# A nanobody against a bacterial acyl carrier protein

A phenylalanine set in a short loop between helices is the landmark of this site on a bacterial acyl carrier protein. Nearby lie the target's N-terminus, several acidic side chains and patches of hydrophobic surface. The binder is a nanobody, numbered sequentially along its chain, with the antigen-binding loops CDR1, CDR2 and CDR3.

Target sequence: MSDVWERLKTVMMEEFLEPDDLMIVTETTKLAEISNWDSMAAVNLQILIHETFCVELPLDLLRDEATFSDLIGFISFPETIADAMRKVNIRN

Starting nanobody: QVQLQESGGGLVQAGGSLRLSCAASGNVSSISAFGWYRQAPGKEREFVAGIVSGRTYYADSVKGRFTISRDNAKNTVYLQMNSLKPEDTAVYYCAAFPGYDPNPYWGQGTQVTVSS

Folding the sequences together gives this model.
């Protein structure tokens, strides 16, 4: 059984990341550091995570400053998603 | 099958410390992540801390006070709880996750009571 980071990295390497990203992506990489990161990339990543892990991660949490370590936490412990969303909603 | 046995709970004064242990047995090679959860009377069970492949995650309410760790040789997960508050009073449960399965194995729970 592989861990979440290794699984996420594998599917992203196959379906999402461009070759240039492969050399620099680590768990501390921010989403904005990925080649061609934009709102459509965020939607595609949300779909990939849902298809791979059965976790629905709100787009508000797939922001420029989020890291892959943040995503691993949400995937592994989905209860933390609600807590993070409360912080986002408080700003409005 | 995986069996989990928590220990280390008890009564402690506010500001004190406790260390919880969760010993795992059975098919432990199938477990990819461990978590600590807690449930106070009349409340829903809530996430406290988790560990996956050496990466640790914490609920905001315990960050800086609690530390999760794992001893793979002993198949044991620990929760070091410092600066305890009355609000930390709960039954603490260990959870072990096979693969990505959202349905973990659960321990029986250990009571932590923090008096003011």
């Amino acid at each position: 059984m592989s861990d979440v980071w290794e699984r996420l990295k594998t599917v992203m390497m196959e379906e999402f990341l461009e070759p240039d990203d492969l050399m620099i992506v680590t768990e501390t990489t921010k989403l904005a550091e990925i080649s061609n990161w934009d709102s459509m990339a965020a939607v595609n990543l949300q779909i990939l995570i849902h298809e791979t892990f059965c976790v629905e991660l709100p787009l508000d949490l797939l922001r420029d400053e989020a890291t892959f370590s943040d995503l691993i936490g949400f995937i592994s412990f989905p209860e933390t998603i609600a807590d993070a969303m409360r912080k986002v909603n408080i700003r409005n | 099958q995986v069996q989990l046995q928590e220990s280390g709970g008890g009564l402690v004064q506010a500001g004190g410390s406790l260390r919880l242990s969760c010993a795992a047995s059975g098919n432990v090679s199938s477990i990819s992540a461990f978590g600590w959860y807690r449930q106070a009377p009349g409340k829903e069970r809530e996430f406290v801390a988790g560990i996956v492949s050496g990466r640790t995650y914490y609920a905001d309410s315990v960050k800086g006070r609690f530390t999760i760790s794992r001893d793979n040789a002993k198949n044991t997960v620990y929760l070091q709880m410092n600066s305890l508050k009355p609000e930390d009073t709960a039954v603490y449960y260990c959870a072990a996750f096979p693969g990505y399965d959202p349905n973990p194995y659960w321990g029986q729970g250990t009571q932590v009571t923090v008096s003011s």

All structures and outcomes here are computed, so every statement about binding is a prediction, not a measurement. Each candidate carries nanobody substitutions made on the best design so far and is compared with it.

## S53R

In CDR2, S53 hydrogen-bonds to the target's D3. The predicted verdict on S53R is greatly reduced binding. The model cannot place the complex reliably, and the candidate is dropped. Arginine should suit an acidic patch, but the nanobody's R55 already pairs with target D3 and E27, so the two arginines may compete.

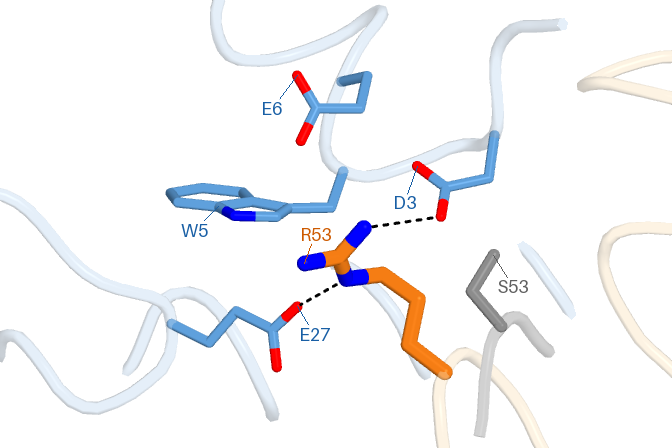
S53R near target D3, W5, E6 and E27, with the old side chain gray, the new one orange and the target blue. The close-ups each come from a single predicted structure, whose polar contacts are dashed; the discussion ignores those that don't recur across predictions.

## S32T, G99R and Y100R

S32 in CDR1 and G99 in CDR3 graze the target's S2 and M1, respectively, while Y100 rests against its R7 and F53. Per the model, binding moves sharply downward, with no dependable pose. Trading an aromatic ring for positive charge beside target R7 is a plausible cause, though the substitutions cannot be separated. None is kept.

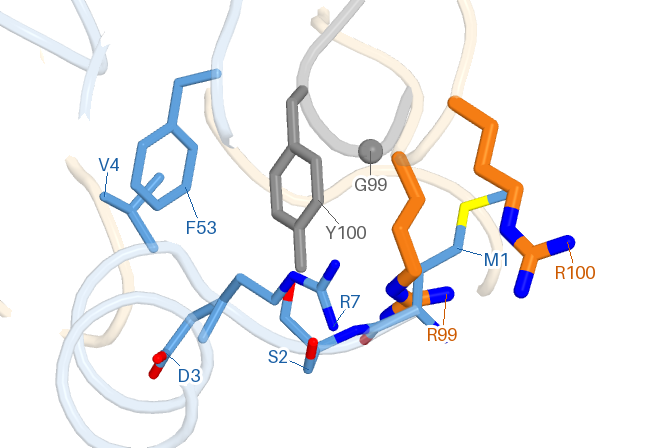
Y100R and G99R, laid onto the earlier pose, with target M1, S2, R7 and F53.

## Y57S

Y57 in CDR2 hydrogen-bonds to the backbone of target S69 and lies across I72, G73 and F77. Y57S: a much worse predicted binder, and it is discarded. No convincing pose emerges. Serine keeps a hydroxyl but probably lacks both the reach for that bond and the surface to cover this patch.

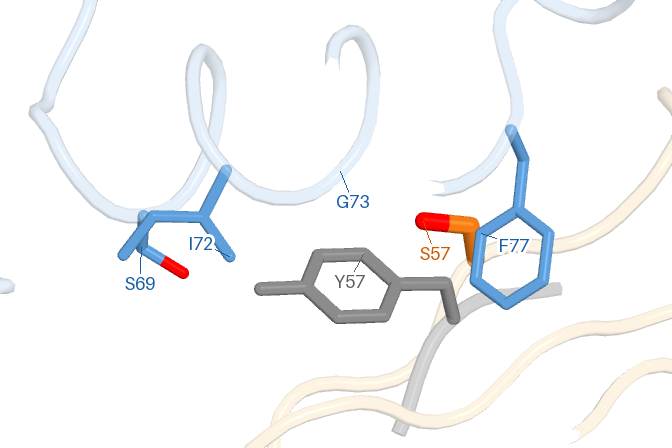
Y57S with target S69, I72, G73 and F77.

## P98I

P98 in CDR3 makes no lasting contact with the target. The computed verdict on P98I is essentially unchanged binding. Isoleucine also stays clear, and small packing gains and losses elsewhere seem to cancel. Proline stays.

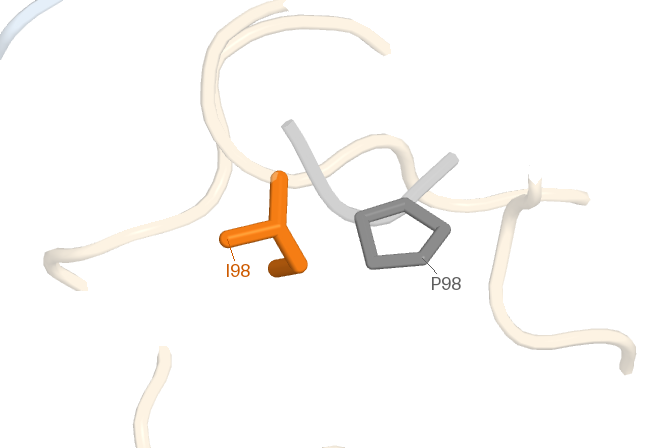
P98I, with no target residue close enough to draw.

## S30G, S32D and G50S

S30 and S32 in CDR1 brush the target's M1 and S2, and G50 in CDR2 brushes its F77. Modelled binding falls steeply, leaving no trustworthy pose, so all are rejected. Aspartate might be repelled by target D3, or serine might crowd F77, but this candidate cannot tell us which substitution matters.

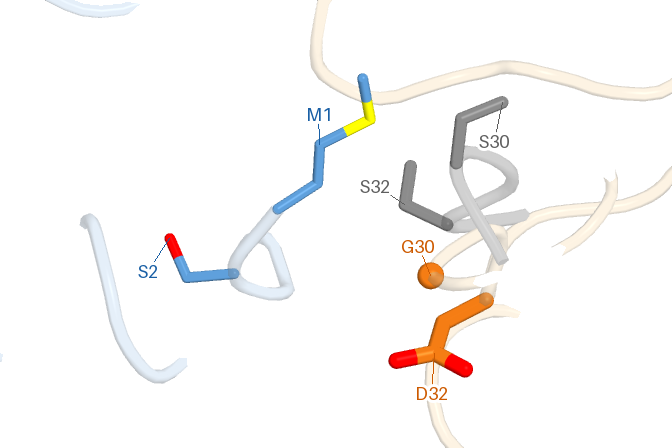
S32D and S30G, laid onto the earlier pose, with target M1 and S2.

## G99A

G99 in CDR3 only skims the target's M1. G99A: a far worse binder in the prediction, with an uncertain pose. So faint a contact does not explain the loss. The loop may need a backbone conformation or tight fit that only glycine allows, and glycine remains.

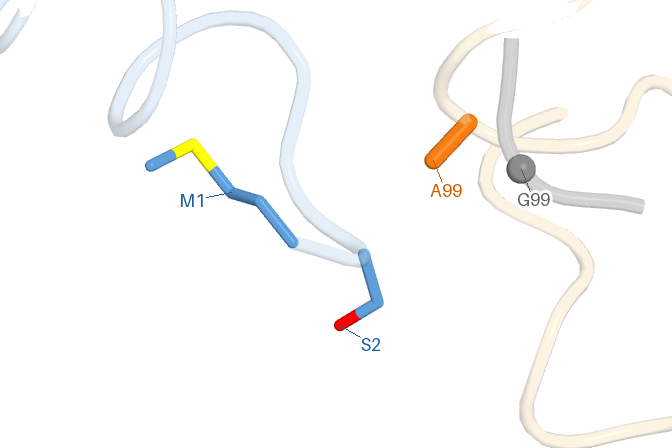
G99A beside target M1 and S2.

## S30M

S30 sits in CDR1, just within reach of the target's M1. The predicted verdict on S30M is little change in binding. Methionine finds no stable partner, which suggests that it points toward solvent. It is not adopted.

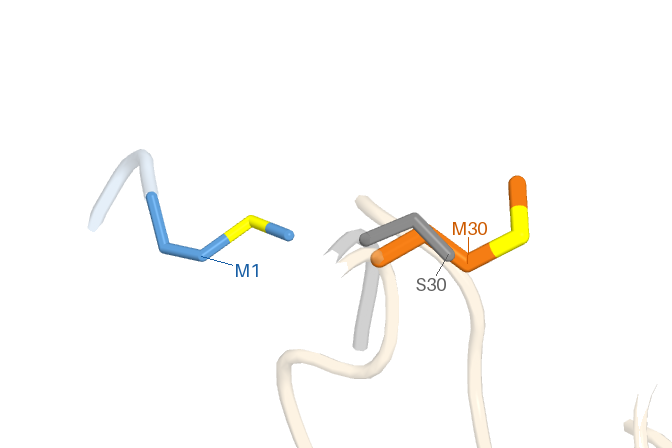
S30M near target M1.

## R55K

R55 in CDR2 forms salt bridges with target D3 and E27 and packs against W5, E27 and I72. Per the model, binding after R55K moves downward. The pose becomes doubtful, and arginine stays. Charge alone appears insufficient, perhaps because lysine lacks arginine's broad, flat end for packing.

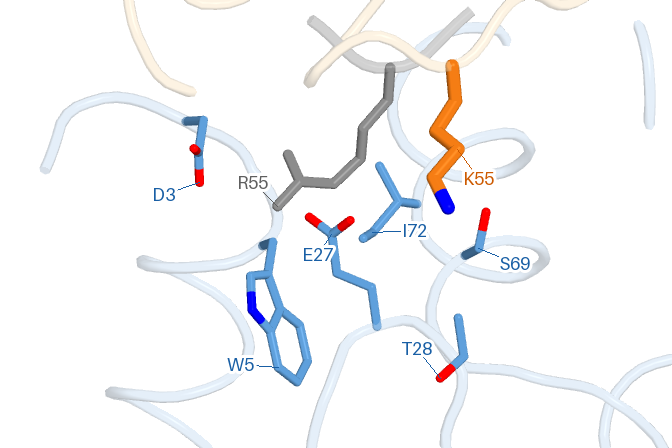
R55K with target D3, W5, E27 and I72.

## A33R

A33 in CDR1 makes only glancing contact with the target's F77. A33R: a better predicted binder, and now the best design so far. Arginine lies against target S76 and F77 and hydrogen-bonds to the S76 backbone. Its length probably lets it use surface that alanine cannot reach.

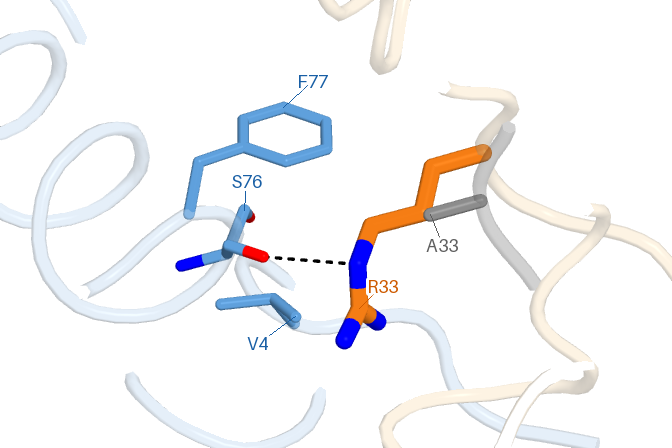
A33R with target V4, S76 and F77.

## P102N

P102 in CDR3 has no persistent partner on the target. The computed verdict on P102N is improved binding, and it is carried forward. Asparagine packs against target P78. Elsewhere, the nanobody's Y100 hydrogen-bonds to the backbone of target M1, and its S30 backbone to target S2. Removing proline may let CDR3 settle closer to the N-terminus.

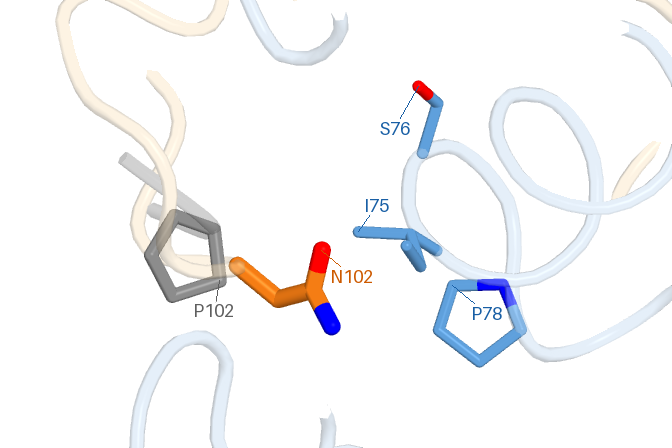
P102N with target I75, S76 and P78.

## R55Y

By now, R55 packs against and forms a salt bridge with the target's E27. Modelled binding after R55Y moves neither up nor down to any real degree. Tyrosine packs against target E27 and S69, while the recent hydrogen bonds to M1 and S2 disappear. A flat ring seems able to stand in for arginine even without charge, but the best design so far keeps R55.

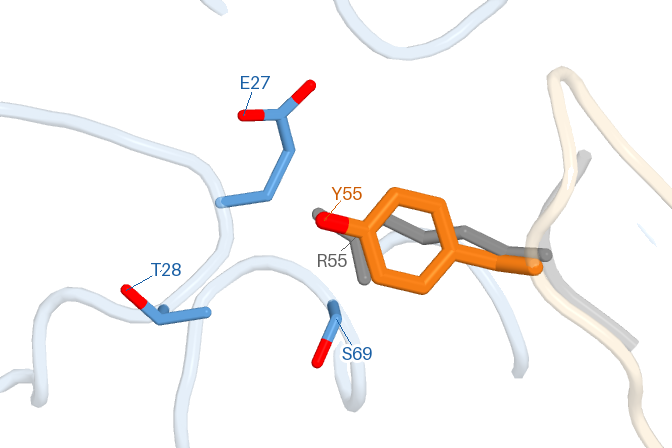
R55Y with target E27, T28 and S69.

## S53R, R55Y and P98E

In CDR2, S53 hydrogen-bonds to target D3 and R55 pairs with target E27, while P98 in CDR3 grazes target S2. Together, the substitutions give a better predicted binder, and all are carried forward.

R53 forms salt bridges with target D3, E6 and E27 and packs against D3 and W5. Y55 covers target E27 and S69, and E98 merely brushes M1. The nanobody's Y100 gains a backbone-to-backbone bond with target S2, although other hydrogen bonds are lost, including that of R33.

Recall that S53R alone fared badly and R55Y alone was neutral. Tyrosine may free the acidic patch for R53, but E98 and the intervening substitutions could also contribute.

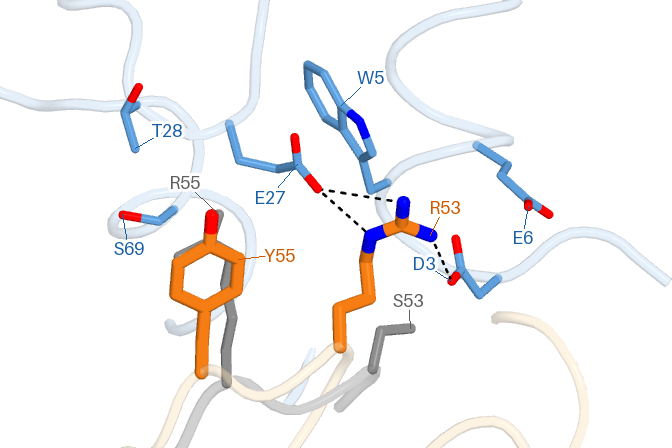
R55Y and S53R with target D3, W5, E6, E27 and S69.

## I51V

I51 in CDR2 lightly touches the target's F77. The predicted verdict on I51V is about the same binding. Valine keeps that faint contact, so the missing carbon probably matters little. Isoleucine is retained.

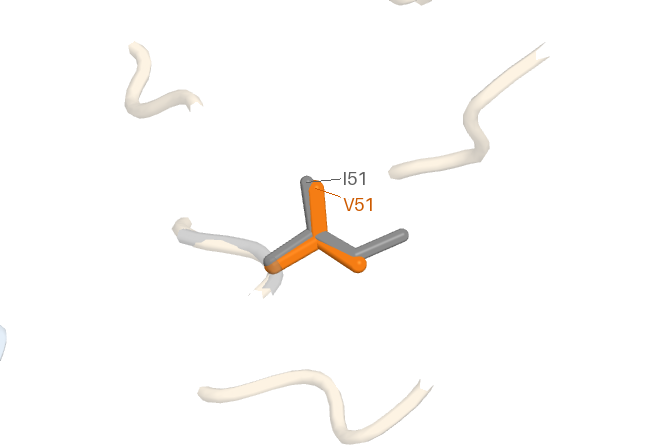
I51V, with no target residue near enough to be shown.

## R33K, R53E and Y100F

R33 lies against target S76 and F77, and R53 engages the acidic patch. Y100 bonds through its backbone to target S2 and packs against S2, V4, R7 and F53. Per the model, binding moves far downward, and the candidate is dropped.

K33 keeps the packing and hydrogen-bonds to the target's S76 backbone, while F100 retains only target V4 and F53. E53 loses the salt bridges and puts negative charge beside target D3. That reversal is the likeliest cause, though it is not tested alone.

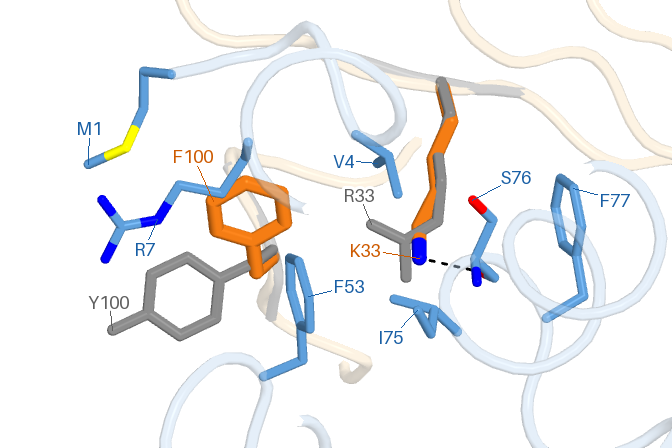
Y100F and R33K, with the old binder laid onto the new pose, near target V4, R7, F53, S76 and F77.

## G50D

G50 in CDR2 lies at the edge of contact with the target's F77. G50D: a much worse predicted binder, with no credible pose, so glycine stays. There may be little room for a side chain here, and burying a carboxylate beside an aromatic ring would be costly.

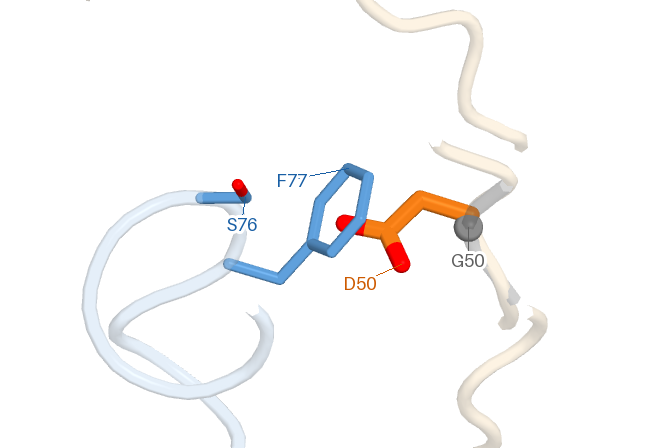
G50D, laid onto the earlier pose, with target S76 and F77.

## Y100G

Y100 in CDR3 covers target S2, V4, R7 and F53, with a backbone bond to S2. The computed verdict on Y100G is greatly reduced binding. Glycine only grazes target S2, V4 and R7, and the bond is gone. The ring probably both supplies packing and holds the loop in place, and it is kept.

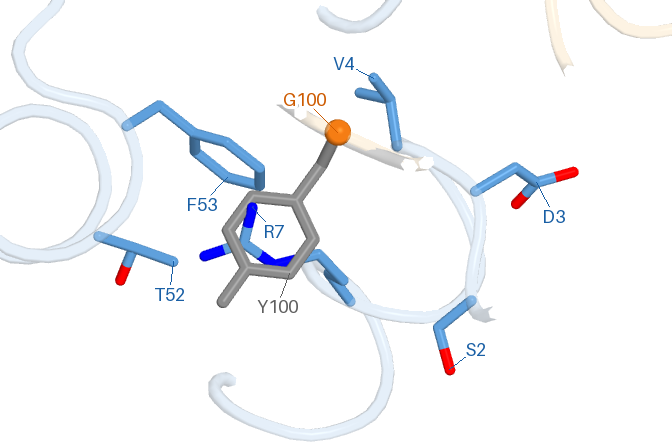
Y100G with target S2, V4, R7 and F53.

## What this target wants

The best design overall carries A33R, S53R, R55Y, P98E and P102N. It is predicted to bind far better than the starting nanobody, with a confidently modelled interface.

Final nanobody: QVQLQESGGGLVQAGGSLRLSCAASGNVSSISRFGWYRQAPGKEREFVAGIVRGYTYYADSVKGRFTISRDNAKNTVYLQMNSLKPEDTAVYYCAAFEGYDNNPYWGQGTQVTVSS

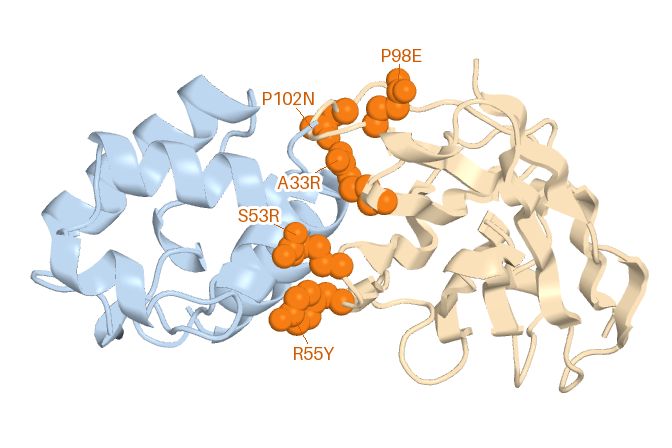
The final complex, with the target pale blue, the nanobody pale orange and side chains that differ from the start as orange spheres.

The predictions favor surrounding the target's F77 with large side chains: the nanobody's Y57, framework F47 and a long residue such as R33. They also favor tyrosine at nanobody position 100, over target V4, R7 and F53, and asparagine over proline at 102. The target's D3, E6 and E27 are best met by R53, with Y55 alongside it. At the rim, the nanobody's D60 forms a salt bridge with target K87.

The predictions argue against shrinking the nanobody's Y57 or Y100, replacing its G50 or G99, using lysine at 55, or placing arginine at both 53 and 55. Negative charge facing the acidic patch also looks unfavorable. Nanobody positions 30, 51 and 98 appear more tolerant.